Nanobody variants against a Flavobacteriaceae antibiotic biosynthesis monooxygenase

A threonine on a strand of the target marks this site: every binding loop of the starting nanobody reaches it. The target is an antibiotic biosynthesis monooxygenase from Flavobacteriaceae, or possibly one domain of it. All structures and binding effects here are computed, and none is measured.

Target sequence: MHAIIYKFNVIEDHENDFEIAWEKLTKAFMTYSGGLGSRLHKDSEGNYIAYAQWPDRETWKKAGSKLPENTKKWVKAMKDSSDGTEILHQMDVMNDLLIIK

Starting nanobody: EVQLVESGGGVVQPGGSLRLSCAASGFTFRSYYMHWVRQAPGKGPEWVSSISQTPNVIIYADSVKGRFTISRDNSKNTLYLQMNSLRPEDTALYYCARTRFLFFEPPRYNFDFDYSSQGTLVTVSS

The predicted pose of the binder on its target:
């Protein structure tokens, strides 16, 4: 299993638009691109940090190409509500002891 | 004024090597993902490789993995592509591009690129 940590530079006063776009895109990745889910976090400095999980790096690498045309509006909404992304970490899952609720 | 200027193209025999450079100016280079894209004669653009800001993420198209190496020098505002074991099918116009985002499959040309350079020609032929 492959996991990625993202940091999003969300534009001031666009937080709600960003959160909606992020949710819609994450669901699309799960439905169409093989995504295994994600968690969106806000750190103590107010940064938006996401953990995203994939079957493997190749599935992540090809994820965008699998999205239907009708999801591209959420890509645009995310780009309009933020000033870029940083990929902080790319990781292999070694042990998974998370509680699934 | 944003500028991306490539150099290092030319004619090389199969199995040969070339190193491309892309010099950036007019923007904060270290804040952008950088990409190489190529366009073979009579074909559409093909994404080649991407590199993150620091860099901690590097990805390659399957067609070049193991032969090409992308790198960047943030102190010189320069992106590089080392191309080894060149094949005739690598013949193309190579250009560099920038983006602020990398969420999914590396940015498709025309869709995600904020700015693209004009290109440098690489010809691989006997």
């Amino acid at each position: 299993m492959h996991a990625i940590i993202y940091k999003f530079n969300v534009i001031e006063d666009h937080e709600n638009d960003f959160e909606i776009a992020w949710e819609k895109l994450t669901k699309a990745f799960m439905t169409y691109s093989g995504g295994l889910g994600s968690r969106l976090h806000k750190d103590s400095e107010g940064n938006y940090i996401a953990y995203a999980q994939w079957p493997d790096r190749e599935t992540w690498k090809k994820a965008g190409s699998k999205l239907p045309e009708n999801t591209k509006k959420w890509v645009k909404a995310m780009k309009d509500s933020s000033d870029g992304t940083e990929i902080l970490h790319q990781m292999d899952v070694m042990n998974d002891l998370l509680i699934i609720k | 004024e944003v500028q991306l200027v490539e150099s290092g193209g030319g004619v090389v025999q199969p199995g040969g090597s070339l190193r491309l450079s892309c010099a950036a100016s007019g923007f904060t280079f270290r804040s952008y993902y950088m990409h190489w894209v190529r366009q073979a004669p009579g074909k559409g653009p093909e994404w080649v490789s991407s590199i993150s800001q620091t860099p901690n993420v590097i990805i390659y198209a399957d067609s070049v993995k193991g032969r090409f190496t992308i790198s960047r020098d943030n102190s010189k505002n320069t992106l590089y592509l080392q191309m080894n074991s060149l094949r005739p099918e690598d013949t193309a116009l190579y250009y560099c591009a920038r983006t602020r985002f990398l969420f999914f499959e590396p940015p498709r040309y025309n869709f995600d690129f904020d700015y693209s350079s004009q290109g440098t020609l690489v010809t691989v032929s006997s």

Numbering is sequential along each chain and follows no antibody scheme. Substitutions are always in the nanobody. Each mutant is built on the running best, initially the starting design, and is carried forward only where stated.

L102S changes a CDR3 leucine that rests on target I87 and hydrogen-bonds through its backbone to target T85. Computed binding goes down sharply. The mutant has no reliable placement on the target. Serine could still offer the backbone bond, so the lost hydrophobic side chain is the likelier cause.

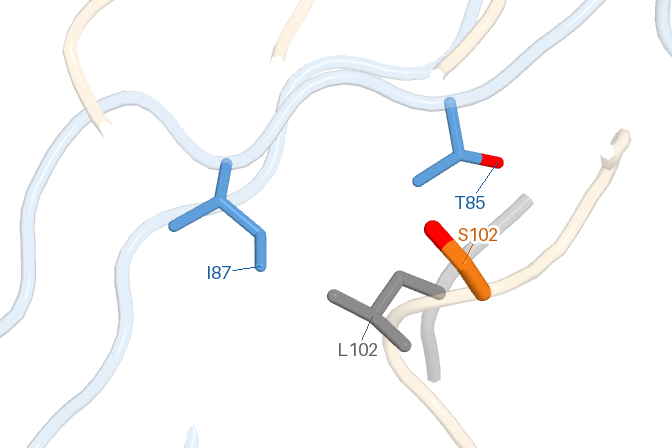
L102S near target T85 and I87, with the old side chain gray, the new one orange and target residues blue. The close-ups each come from a single predicted structure, whose polar contacts are dashed; a bond that most other predictions lack is treated as absent in the text.

F101R and F111L replace CDR3 phenylalanines, the first lying against target K79, S82, G84 and T85, the second without a steady partner. The mutant underperforms badly in silico. Its docking is uncertain. Arginine may be repelled by target K79, though the substitutions are not separated.

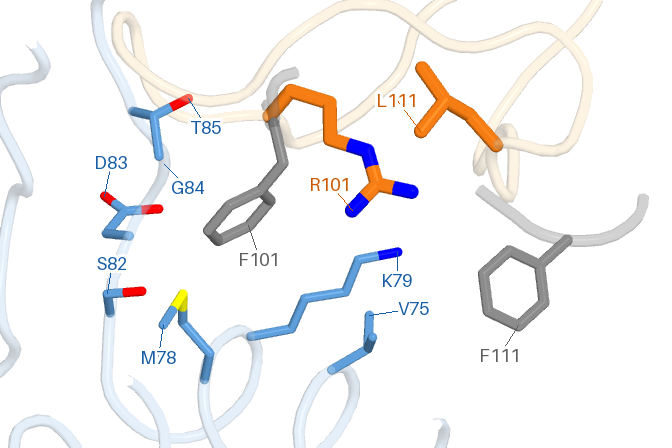
The F101R and F111L mutant laid onto the earlier pose, near target K79, S82, G84 and T85.

R108H alters a CDR3 arginine that only grazes target S65. Computed binding stays about level. Histidine settles against target G64 and S65 and hydrogen-bonds to the S65 backbone, but these added contacts bring no evident benefit.

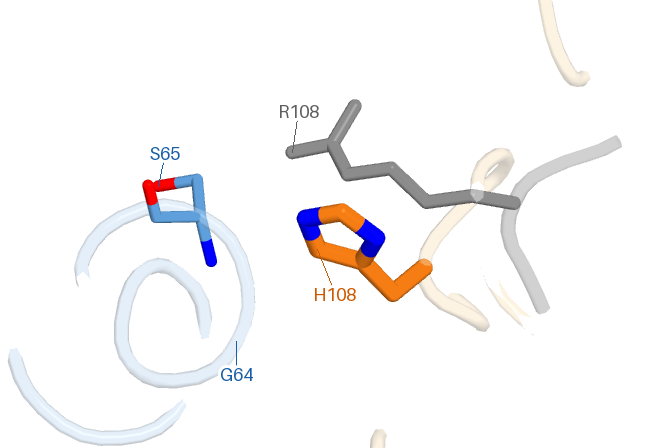
R108H beside target G64 and S65, with the old binder laid onto the new pose.

F101H swaps the ring that lies on target K79, S82, G84 and T85. The mutant roughly matches the running best in silico. Histidine keeps most of the packing and hydrogen-bonds to target T85 and the G84 backbone, suggesting that another flat ring can serve here.

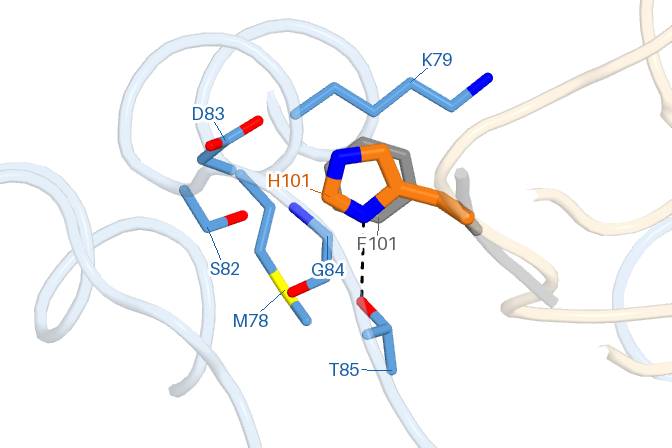
F101H among target K79, S82, G84 and T85.

F104A, N110Y and F111W come together in CDR3, where F104 touches target F29 and the other two have no steady contact. The modelled interface improves, and this becomes the running best. A104 sits against target W60 and K61, Y110 reaches target V75, and W111 has no steady partner. Nanobody D112 gains a salt bridge to target K72 and nanobody F113 meets target K72 and V75, while CDR2 loses contacts with target R57 and Q90. The loop may fit the helices better, but no single substitution can take the credit.

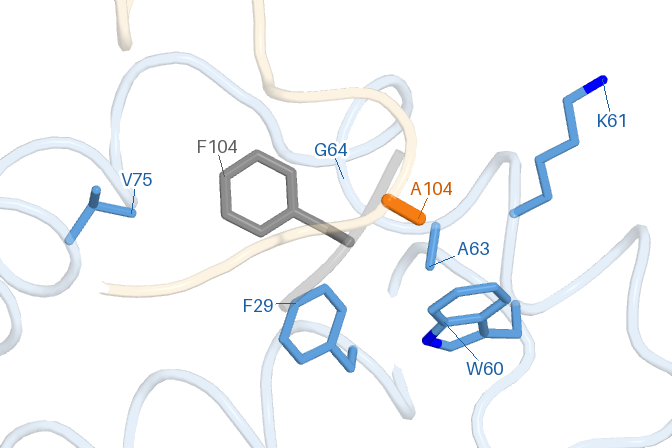
F104A with target F29, W60 and K61.

Q53Y is paired with F101H. In CDR2, Q53 hydrogen-bonds to the backbone of target T85, while F101 now touches target M78, K79 and T85. Computed binding goes down steeply, and no dependable pose emerges. The earlier tolerance of F101H points toward the bulky tyrosine, although CDR3 has changed since then.

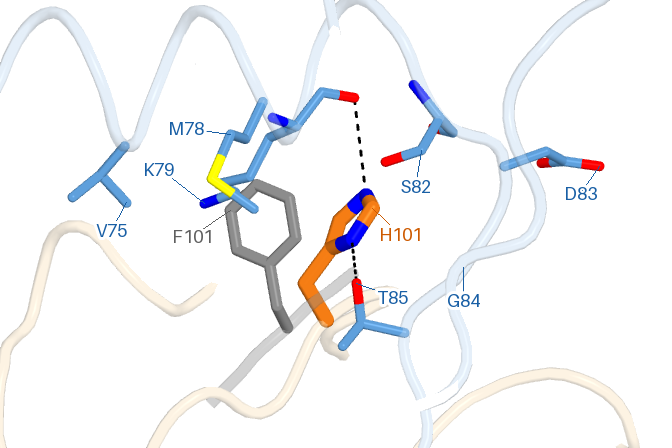
F101H near target M78, K79 and T85.

F101I puts a branched aliphatic side chain in place of the ring on target M78, K79 and T85. The modelled interface deteriorates severely, leaving the binding mode unresolved. Since histidine is tolerated in the starting design, flat shape probably matters more here than hydrophobicity alone.

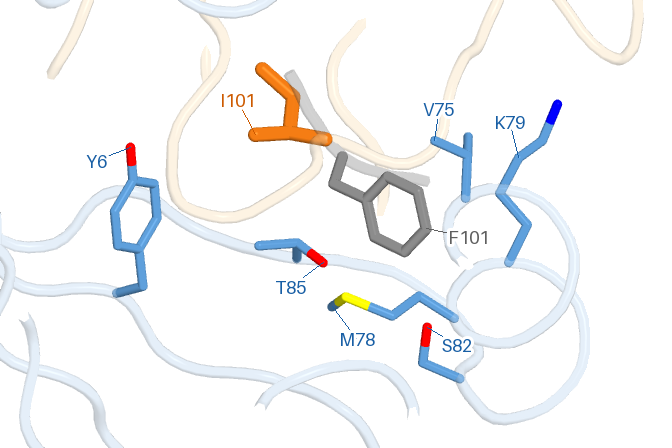
F101I with target Y6, M78, K79 and T85.

Y33L and Y109R replace tyrosines. Y33, in CDR1, rests on target T85 and bonds to the I87 backbone; Y109, in CDR3, lies along target E69, K72 and V75 and bonds to T71. In silico the pair underperforms by a wide margin. The mutant cannot be placed with confidence, and losing either ring or its hydrogen bond could be responsible.

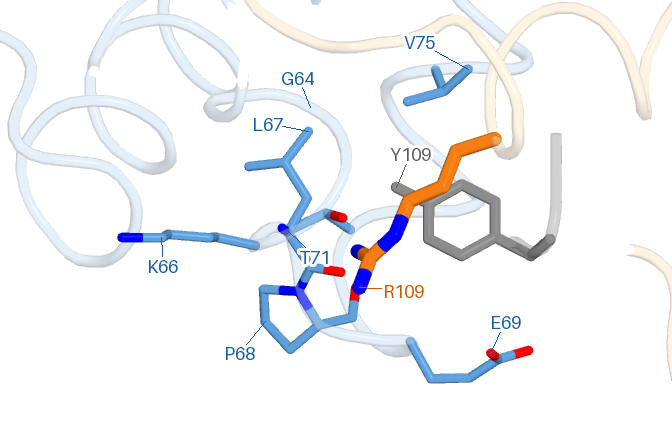
Y109R laid onto the earlier pose, near target E69, T71 and V75.

V57N changes a CDR2 valine touching target I87. It comes with R100H, at a CDR3 arginine that lies against target D83 and G84, forms a salt bridge with D83 and pairs backbones with T85. Computed binding goes down. The nanobody adopts a different pose, with N57 lacking a steady partner and H100 contacting target K79, S82 and G84. These contacts apparently do not make up for the lost salt bridge, backbone pairing and valine packing.

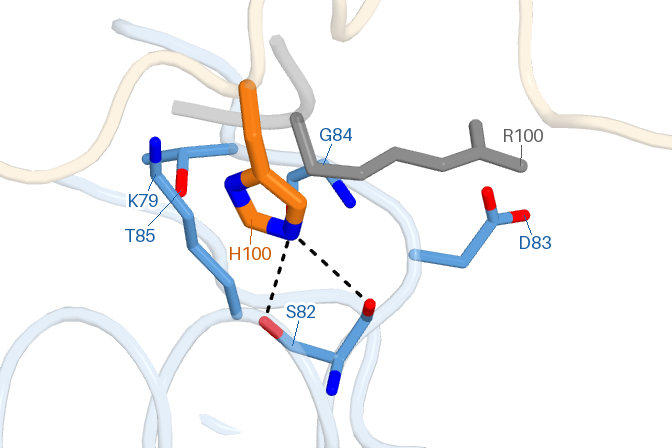
R100H beside target K79, S82, D83, G84 and T85.

V57K, F101P and F113Y alter the valine on target I87, the ring on target M78, K79 and T85, and a CDR3 ring on target K72, V75, K76 and K79. The modelled interface deteriorates greatly, with no trustworthy pose. Proline may distort the loop where it meets the target strand, but either companion substitution could also contribute.

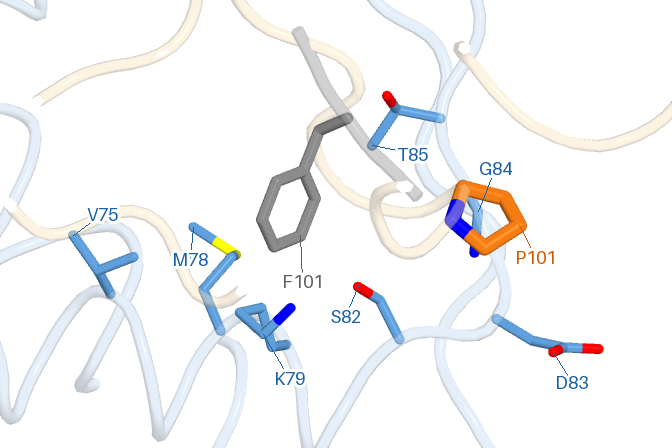
F101P laid onto the earlier pose, among target M78, K79 and T85.

A104E introduces an acid where alanine touches target W60 and K61. Computed binding goes down a long way. The pose shifts and glutamate lies against target G64. Nanobody Y60 loses its backbone bond to target K61, and nanobody D62 its salt bridges to target K61 and K62, despite gains elsewhere at target T85 and M78. A carboxylate probably suits this partly aromatic spot poorly.

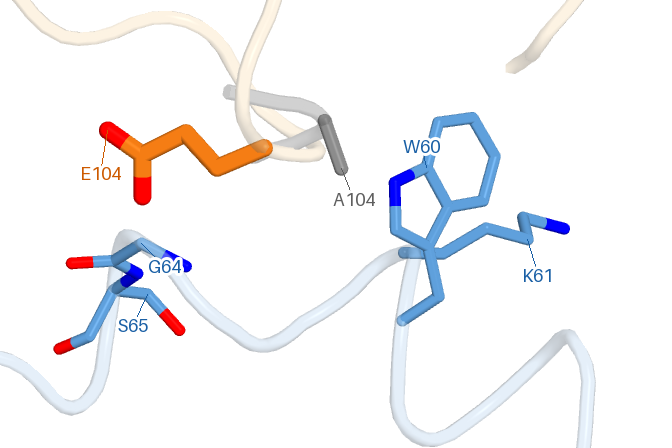
A104E with target W60, K61, G64 and S65.

Q53N shortens the glutamine bonded to the target T85 backbone, and P107L replaces a CDR3 proline resting on target G64. This mutant underperforms heavily in silico. No clear docking is found. The shorter amide may fall short of the strand, or the loop may need the stiffness of proline.

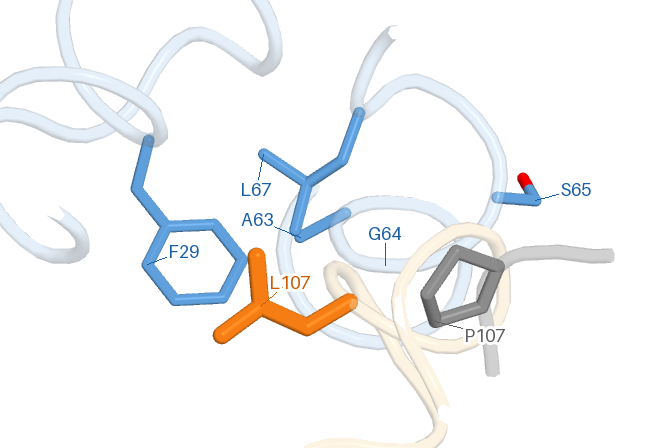
P107L laid onto the earlier pose, near target F29, A63, G64 and S65.

E105G removes a CDR3 side chain that touches target S65, at a residue whose backbone bonds to those of target K61, G64 and S65. Computed binding goes up, making this the running best. Glycine pairs with the backbone of target W60 instead. CDR2 regains its contacts with target Q90 and R57, and nanobody I59 meets target K61, while CDR3 gives up some packing on target K61, E69 and G84. Glycine's flexibility may let the loop settle, and removing the charge may also help.

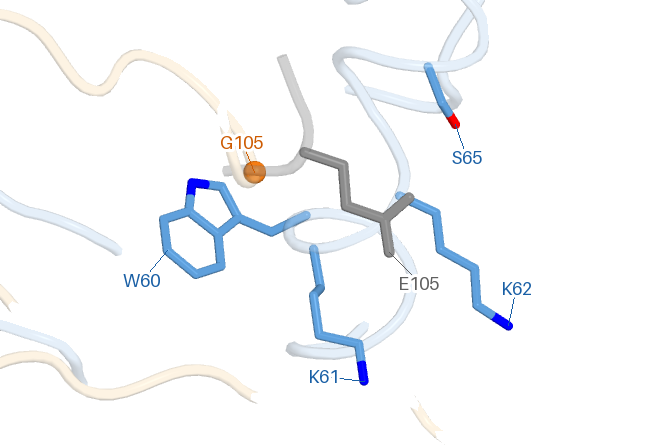
E105G beside target W60, K61, K62 and S65.

G105L adds a hydrophobic side chain to the residue now bonded to the target W60 backbone. The modelled interface deteriorates. The backbone pairing moves to target K61 and K62, nanobody A104 picks up target A63, and nanobody D62 loses its salt bridge to target K62. With both leucine and glutamate behind glycine, small size or backbone freedom seems more important than charge.

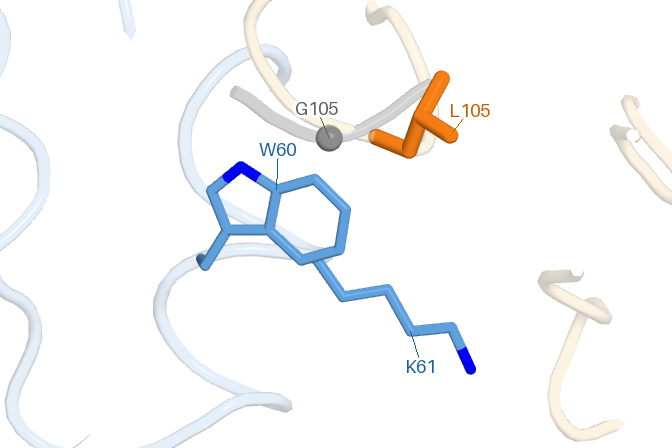
G105L next to target W60 and K61.

Y33G and Y110D replace the CDR1 tyrosine bonded to target T85 and I87 and the CDR3 tyrosine now lying on target E69. Computed binding goes down drastically, and the complex has no well-defined arrangement. Glycine leaves no side chain to reach the strand, and aspartate may be repelled by target E69; either could account for the result.

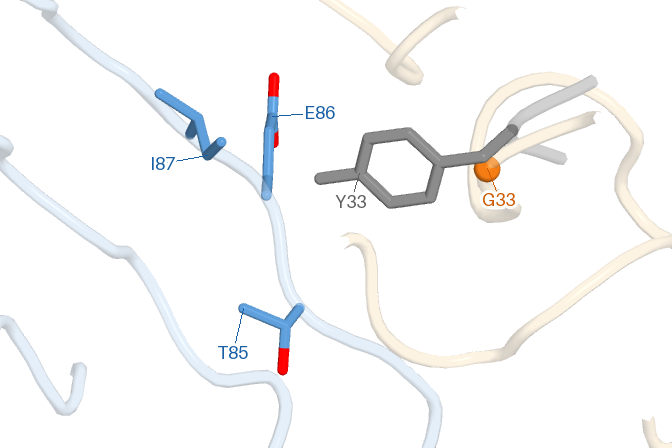
Y33G over target T85, E86 and I87.

V57G strips the side chain that covers target I87 and Q90. The mutant strongly underperforms the running best in silico. Glycine only brushes target Q90. Nanobody N56 and F103 lose hydrogen bonds to target I87 and W60 respectively, and the salt bridge to target K62 goes, although F103 gains target K79. Valine's compact hydrophobic bulk probably helps seat CDR2 on the strand.

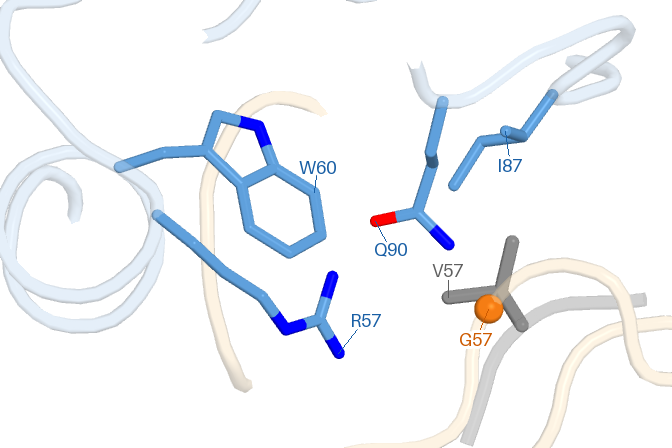
V57G with target R57, W60, I87 and Q90.

F101K and W111L exchange the ring spanning target K79 and S82 through T85, and a tryptophan that now touches target K72 and V75 and bonds through its backbone to K79. The modelled interface deteriorates sharply, and placement becomes unreliable. This fits a preference for a ring at nanobody position 101, though the lost tryptophan may matter too.

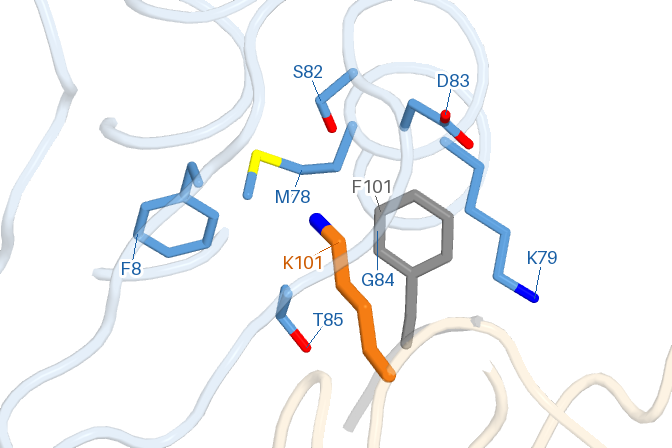
F101K laid onto the earlier pose, near target K79, S82, D83, G84 and T85.

I58K changes a CDR2 residue whose backbone bonds to target R57, and R108Y replaces the arginine that skims target S65. The mutant outperforms in silico and becomes the running best. K58 keeps the backbone bond, Y108 lies against target G64 and S65, and nanobody F103 gains target K79. Tyrosine may cover this surface well, but histidine reaches the same residues without benefit, so the contacts do not settle which substitution helps.

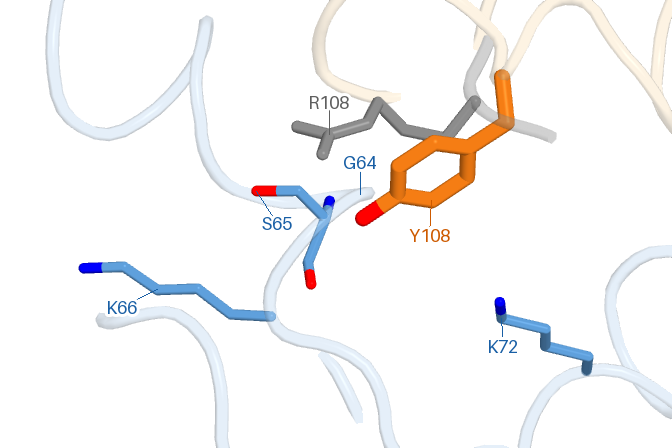
R108Y beside target G64, S65, K66 and K72.

The best design overall carries I58K, F104A, E105G, R108Y, N110Y and F111W. It far outperforms the start in silico, and its interface is predicted with confidence.

Final nanobody: EVQLVESGGGVVQPGGSLRLSCAASGFTFRSYYMHWVRQAPGKGPEWVSSISQTPNVKIYADSVKGRFTISRDNSKNTLYLQMNSLRPEDTALYYCARTRFLFAGPPYYYWDFDYSSQGTLVTVSS

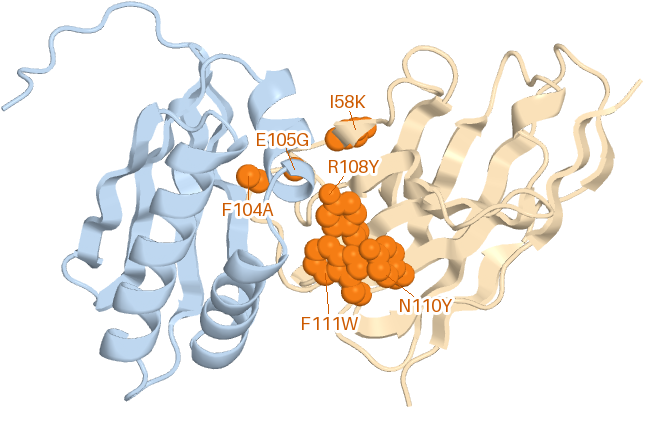
The whole final complex, with the target pale blue, the nanobody pale orange and side chains that differ from the start as orange spheres.

The predictions favor a binder that hydrogen-bonds along the target strand from D83 to L88, centred on T85, using nanobody Y33, Q53, N56, R100 and the backbone of L102. Single substitutions support hydrophobic side chains at nanobody positions 57 and 102, a flat ring at 101, and glycine at 105, whose backbone pairs with target W60. On the helices, the best model places nanobody F103 against target L25, V75, M78 and K79, A104 against target F29 and neighbouring strand residue W54, and Y108 over target G64 and S65, though the gains with A104 and Y108 come only in combination. Complementary charges complete the site, with nanobody R100, D112, D62 and K65 meeting target D83, K79, K61 and E58 respectively.

The predictions disfavor serine at nanobody position 102, glycine at 57, isoleucine at 101, an acid at 104 and a long side chain at 105. Changes to Y33, Q53 and R100 also accompany lower computed binding, always alongside other substitutions, so keeping these strand-facing residues is the cautious choice.